# Designing a nanobody against a Deinococcus DUF2171 domain-containing protein

Target sequence: MSNQEMRAMEQTLGTELRAKIVEHLPIKDLDGEHVGTVDRLEGDQIRLTKTEAMEGKDHSLKLSDVRSVDDLGVYLSKRQSELHF

Starting nanobody, numbered sequentially rather than by an antibody scheme: QVQLQESGGGLEQPGGSLRLSCATSGVSGVLLFLGWYRQAPGKQRELVATFLLGRGTKYADFVEGRFTISRDNAKNTVYLQMNGLRPEDTAVYYCHASEYSLADDEPEHYWGQGTQVTVSS

Co-folded model of the target and the binder:
Amino acid sequence: MSNQEMRAMEQTLGTELRAKIVEHLPIKDLDGEHVGTVDRLEGDQIRLTKTEAMEGKDHSLKLSDVRSVDDLGVYLSKRQSELHF
Amino acid sequence: QVQLQESGGGLEQPGGSLRLSCATSGVSGVLLFLGWYRQAPGKQRELVATFLLGRGTKYADFVEGRFTISRDNAKNTVYLQMNGLRPEDTAVYYCHASEYSLADDEPEHYWGQGTQVTVSS
């Protein structure tokens, strides 16, 4: 694969990440379990949509914990028990 | 700033094996690429193997199934297992990362210092 092909793939991946992560996608942990829903990006953090179960507590995830993003969700590289809220 | 630190290079005979390691730190964005390039004297740096965000792994054709990229997320380390080494694998091997953040319009590229792999003829 040429350097030009790698740069094209890089642009594609970056564009897909930016477009998808602002779509309020569900977040799944390493085992596929639901963690929360993307509210917004803030620096190196993903802010989660608040729910009544959270009782107003702020939850965020490190952007560096994202393994992949597709049309159905944001997939983390850790299990929910390994995350620090 | 992403920092990449390679280790594991050395001298080996044809048919031998080496395992390269790359410790990663300072990642604040999402890594679009994380993997290995190499550069032999007088040649351009070329892809060996890399993880692609959401797309698995990609290997250069010359790898021919001999090398395997892997990662240990708990240790923040990416590895290159090199088997069936040949004299033409002689090169400096570089760890490489492409980091994306929404604060930047373009990804940032990071390189390690390189580790020498030498395969005797």

The structures and binding effects described here, however plausible, were all predicted and not measured.

## CDR3 and its neighboring loops

The first candidate carried D104S in the binder's CDR3, and its predicted effect was neutral. The aspartate had only grazed target R18, and the serine made no lasting contact. A backbone hydrogen bond from binder L102 to R18 also disappeared, apparently at little cost. The starting design remained the baseline.

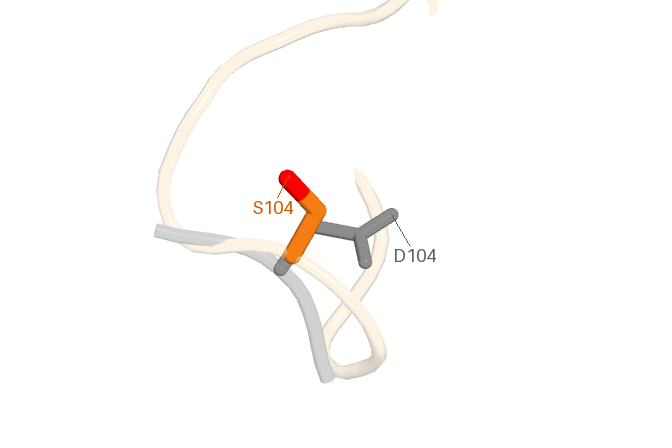
Binder mutation D104S, with the old side chain gray and the new one orange; target residues, blue in the close-ups, are too distant to appear here. In every panel, a dashed line is a polar contact in that particular model; some don't hold up in repeat predictions, and the text doesn't count them.

Combining S28R and F33L in CDR1 with S101A in CDR3 also left predicted binding about the same. Binder positions 28 and 101 hardly engaged the target before or after. F33 had rested against target M6, M9, E10 and L13, whereas leucine reached only M6 and E10. Binder Y100 lost some packing too, but new contacts from binder L52 and S98 may have compensated. The mutations were not kept.

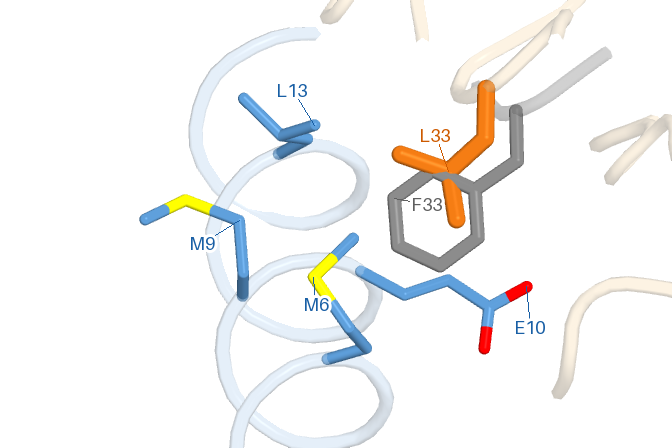
Binder mutation F33L beside target M6, M9, E10 and L13.

With L102E in CDR3, the nanobody was predicted to bind more weakly. The leucine had packed against target R18 and L41, and its backbone had hydrogen-bonded to R18. No reliable pose emerged for the glutamate variant. A carboxylate might seem a good partner for arginine, but it was probably a poor fit beside hydrophobic L41 and acidic E42 of the target.

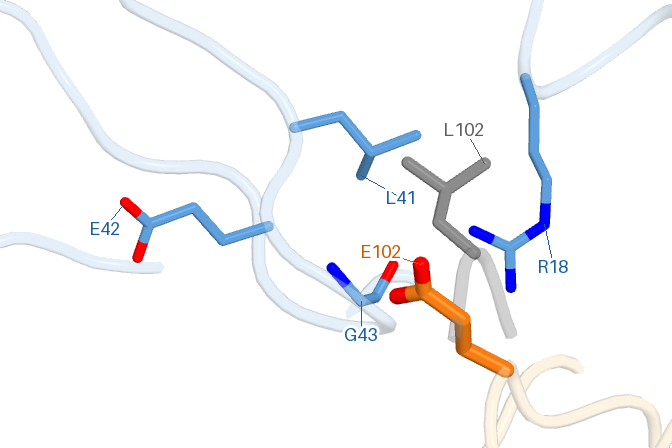
Binder mutation L102E near target R18, L41, E42 and G43.

The next candidate joined L52K in CDR2 to Y100W and L102I in CDR3, for a predicted loss. Its placement on the target was uncertain. Binder L52 had touched target M9, while Y100 had lain against target G14 and L17 and hydrogen-bonded to R18. Lysine brought charge to a nonpolar contact, tryptophan lacked the tyrosine hydroxyl, and isoleucine reshaped the side chain beside R18. Any of these could have been responsible.

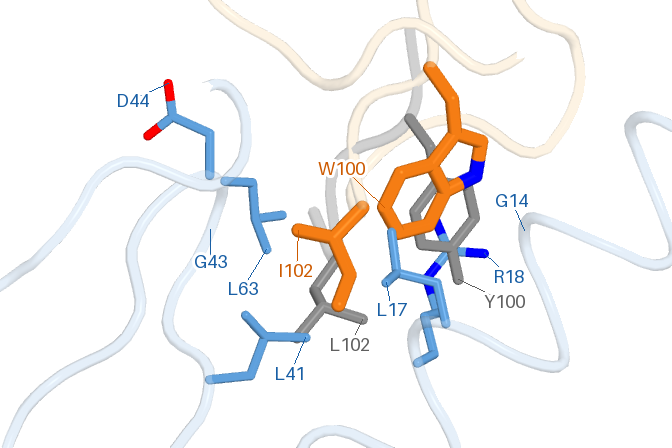
Binder mutations L102I and Y100W, with target residues including G14, L17, R18 and L41.

For L32D, F33L, Y100S and L102A together, the predicted effect was negative, and the model could not settle on a pose. All four binder residues had packed on the target's helix, with CDR1's L32 covering E10, L13 and G14. The replacements stripped away much nonpolar surface and put a negative charge near target E10, which plausibly explained the result without singling out one mutation.

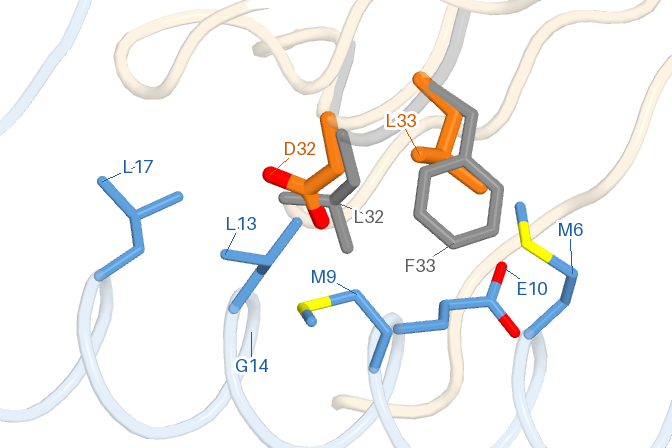
Binder mutations F33L and L32D, overlaid on the earlier pose beside target M6, M9, E10, L13, G14 and L17.

## Around target E10

F33V alone produced no appreciable predicted change and was not adopted. Of the phenylalanine's partners, valine retained only target E10. Meanwhile binder L52 reached target L13, and framework R45 gained a backbone hydrogen bond with target N3. The broad packing of the ring thus seemed replaceable, perhaps because the surrounding interface could adjust.

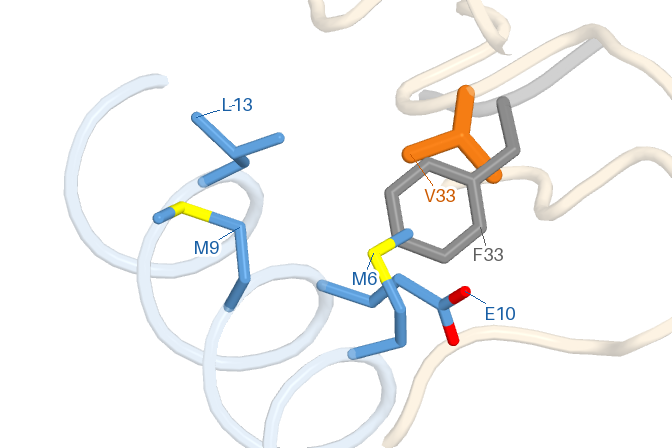
Binder mutation F33V with target M6, M9, E10 and L13.

The CDR3 mutation S98R gave a predicted loss. Serine had hydrogen-bonded to target E10, and although arginine could in principle form a salt bridge there, the variant had no dependable pose. Binder L32, F33, P107 and H109 already surrounded E10, so there may have been no room for a long side chain.

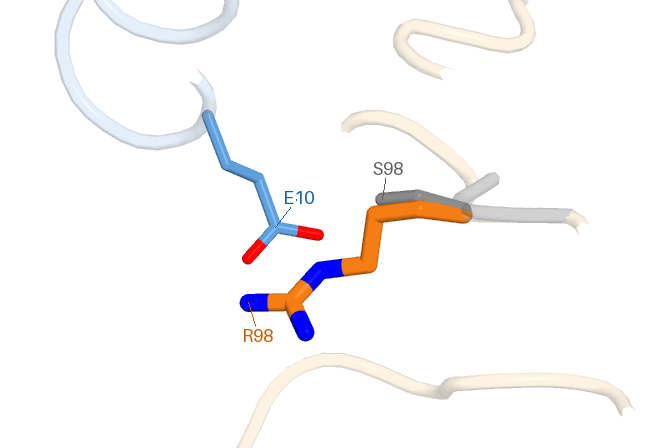
Binder mutation S98R, superimposed on the earlier pose next to target E10.

A candidate bearing V30I, L32R, L52I and P107V was predicted to bind more weakly, and its position was unresolved. The original binder residues had all made packing contacts: V30 with target L17 and L63, L32 with E10, L13 and G14, L52 with M9, and P107 with E10. Burying arginine at position 32 was the most drastic chemical change, but its effect was not isolated.

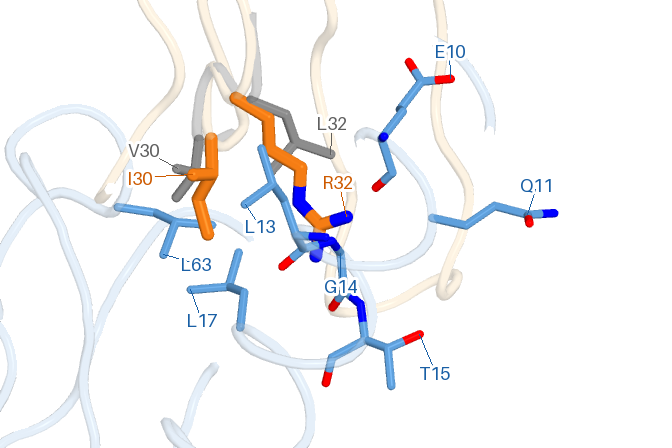
Binder mutations L32R and V30I, overlaid on the earlier pose near target residues including E10, L13, G14, L17 and L63.

## Around target L17 and S64

V30I and L34V in CDR1, together with L53W in CDR2, yielded a predicted gain and became the new baseline. Binder L53 had scarcely reached the target, but tryptophan spread across target E16, L17, K20 and V69. A broad indole ring suits such a site, since it can cover both aliphatic residues and the nonpolar stems of charged ones. Binder I30 kept target L17 and exchanged L63 for V66, while position 34 stayed out of contact. The tryptophan was the likeliest contributor, though this candidate could not establish that.

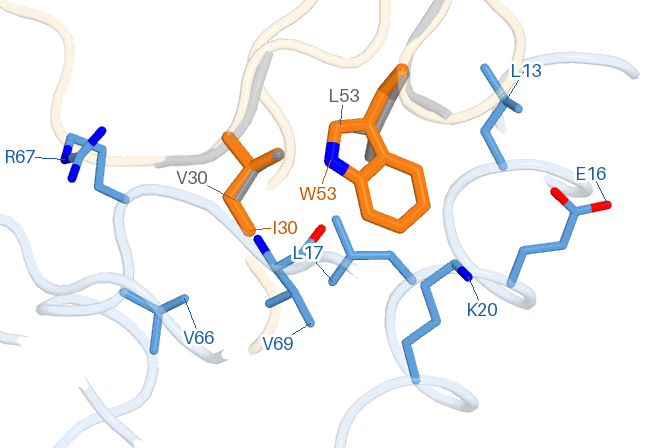
Binder mutations L53W and V30I, with the old binder laid onto the new pose near target residues including E16, L17, K20, V66 and V69.

Adding G54N in CDR2 and E99L, S101G and L102V in CDR3 had a positive predicted effect, and all four entered the baseline. Binder N54 only brushed target K20, and position 99 touched nothing steadily. V102 gave up the leucine's contacts with target L17, R18 and L63, so those were not indispensable.

However, binder G101, at a position previously out of contact, formed a backbone-to-backbone hydrogen bond with target S64, as did binder G29. Glycine's flexibility and lack of a side chain may have let the main chains approach closely, although the four mutations were not tested separately.

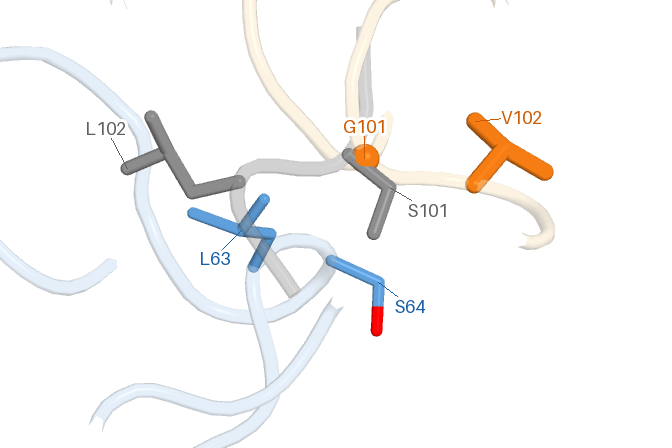
Binder mutations L102V and S101G near target L63 and S64, with the old binder laid onto the new pose.

G29Q, L32I and D105E together brought a large predicted loss. Binder Q29 packed against target S64 in place of the glycine's backbone bond, and the bond from binder G101 vanished as well. I32 kept target L13 and added E10, while E105 lost the aspartate's faint contact with target R18. New hydrogen bonds from binder S28 and I30 to target S77 and V66 apparently could not replace the pair at S64.

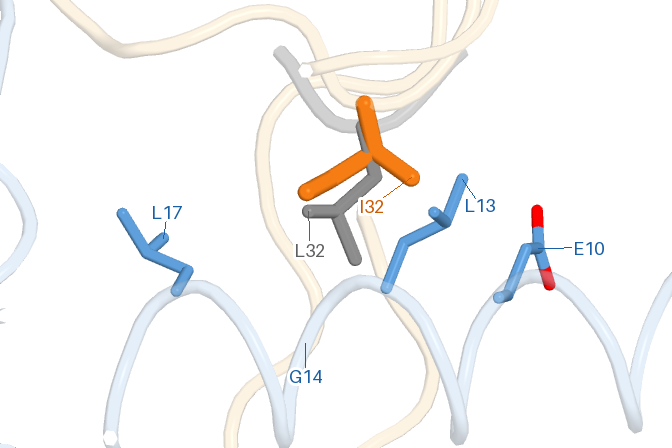
Binder mutation L32I among target E10, L13, G14 and L17.

The candidate with G29W, K58D, Y59G and P107V was predicted to bind far more weakly and could not be placed reliably. Tryptophan may have obstructed the close approach of binder position 29 to target S64. Yet binder K58 had touched target M1 and P107 had touched E10, and replacing the noncontacting Y59 could have loosened the nanobody's fold, so the cause remained open.

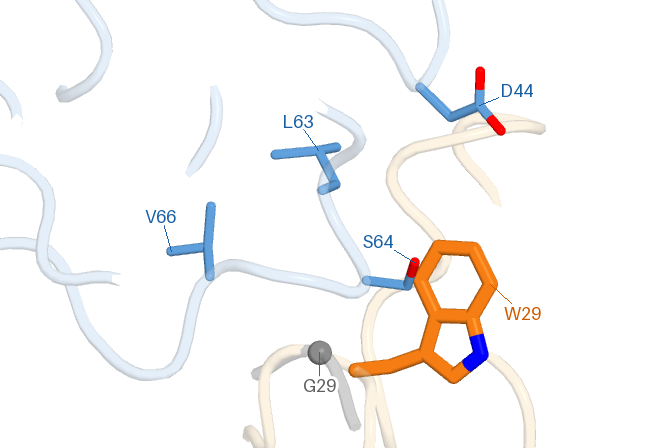
Binder mutation G29W, superimposed on the earlier pose beside target D44, L63, S64 and V66.

## CDR3 and the contacts along the helix

A103F in CDR3 was predicted to bind more tightly and was carried forward. Alanine had made no stable contact, and phenylalanine only skimmed target D44, but binder D105 now packed against target G43. The benefit may have come from repositioning the loop, since the ring itself contributed little contact.

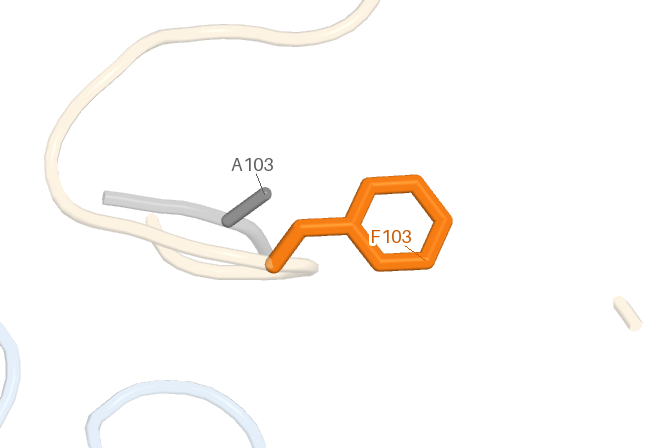
Binder mutation A103F, with no target residue near enough to draw.

For L32S, the predicted effect was strongly negative, with no trustworthy pose. Binder L32 had packed against target L13, a hydrophobic contact that a small polar serine would struggle to replace. This single mutation also made position 32 a stronger suspect in the earlier candidates carrying aspartate or arginine there.

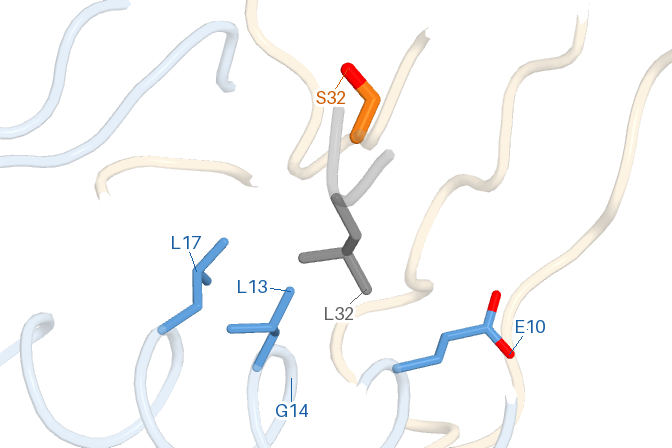
Binder mutation L32S, overlaid on the earlier pose with target E10, L13, G14 and L17.

P107T in CDR3 led to a large predicted loss. Threonine packed on target E10 just as proline had, so the local contact did not explain it. Farther away, binder G101 lost its bond to target S64, binder S28 left S64, and binder Y100 left target L63. Proline restricts the backbone and may have held the loop in a shape that supported those contacts.

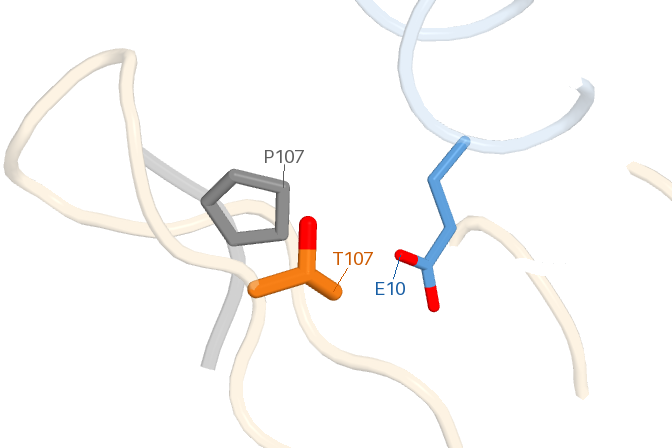
Binder mutation P107T next to target E10.

Reverting CDR2 with W53L gave a nanobody predicted to bind much more weakly. Tryptophan had covered target E16, L17 and K20, whereas leucine reached only L17, and small contact gains elsewhere did not compensate. This reversal isolated the value of W53 in the baseline and suggested that the site needed breadth as well as hydrophobicity.

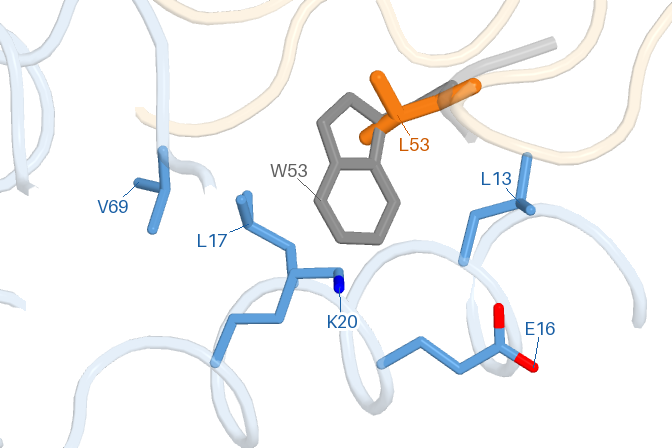
Binder mutation W53L with target L13, E16, L17, K20 and V69.

Combining I30W, F33L, F103R and P107G had a strongly negative predicted effect and left the binding geometry in doubt. Tryptophan may have been too bulky where binder I30 had fitted against target L17 and V66, and glycine removed the constraint of P107 beside target E10. The candidate also shrank binder F33 on the helix and put a charge at position 103 near target D44, so no single cause could be assigned.

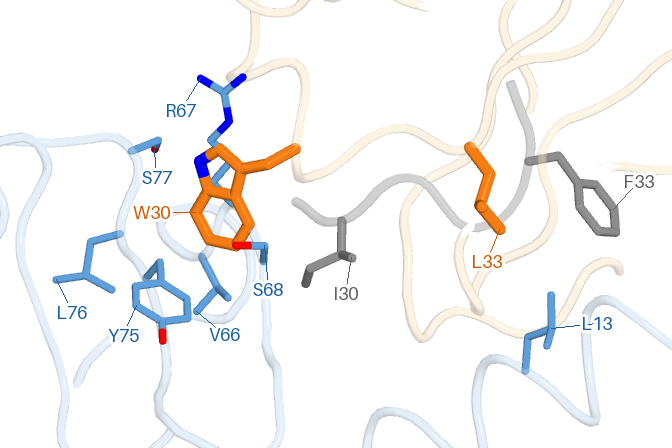
Binder mutations I30W and F33L, laid onto the earlier pose, with target residues including L13, V66, R67 and S68.

The charge reversal D105R in CDR3 produced a large predicted loss. Aspartate had rested against target G43, while arginine found no steady partner despite the target's acidic residues in that region. Binder G101 again lost its bond to target S64, and binder H109 lost its packing on target E10, suggesting a wider shift of the loop.

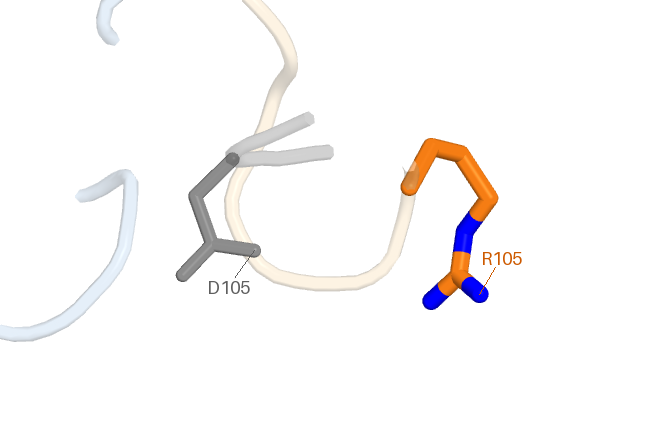
Binder mutation D105R, with the old binder laid onto the new pose and no target residue close enough to show.

With L31F in CDR1, the predicted effect was positive, and the mutation was kept. Neither leucine nor phenylalanine held a steady contact with the target, so the contacts offered no explanation. The ring might have supported the loop from within the nanobody.

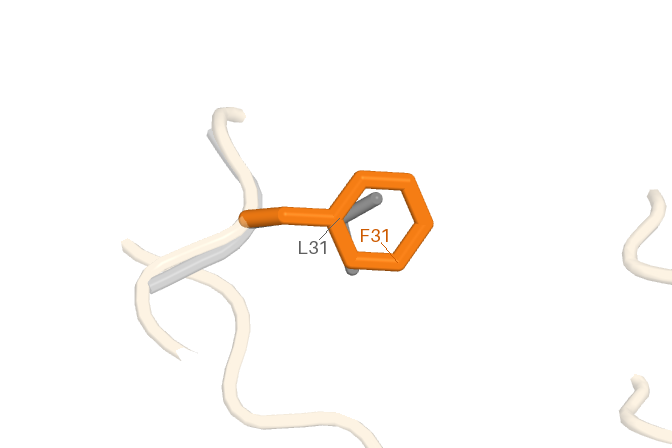
Binder mutation L31F, with no target residue within drawing range.

## What the target wants from a binder

The best design carried V30I, L31F, L34V, L53W, G54N, E99L, S101G, L102V and A103F. It had a confidently modelled interface and was predicted to bind far more tightly than the starting nanobody.

Final sequence: QVQLQESGGGLEQPGGSLRLSCATSGVSGIFLFVGWYRQAPGKQRELVATFLWNRGTKYADFVEGRFTISRDNAKNTVYLQMNGLRPEDTAVYYCHASLYGVFDDEPEHYWGQGTQVTVSS

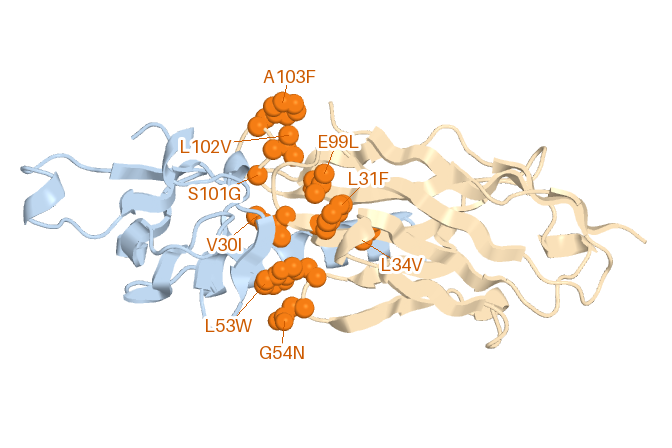
The final complex, with the target pale blue, the binder pale orange and side chains that differ from the start as orange spheres.

The predictions favored hydrophobic coverage of the target's helix: binder L32 against L13, I30 against L17 and V66, and especially a broad W53 across E16, L17 and K20. Binder F33 covered more of the helix but tolerated smaller nonpolar residues in the starting design. Polar contacts completed this face, with a small S98 and H109 bonding to target E10, R55 pairing with target E16, and Y100 bonding to target R18.

At target S64, the predictions favored backbone hydrogen bonds from binder glycines 29 and 101. Binder P107 and D105 appeared to support that arrangement, and phenylalanines at 31 and 103 helped with little or no direct contact. The changes to avoid were a polar residue at binder position 32, a smaller side chain at 53, loss of the proline at 107, arginine at 98 or 105, glutamate at 102 and, less certainly, added bulk at 29.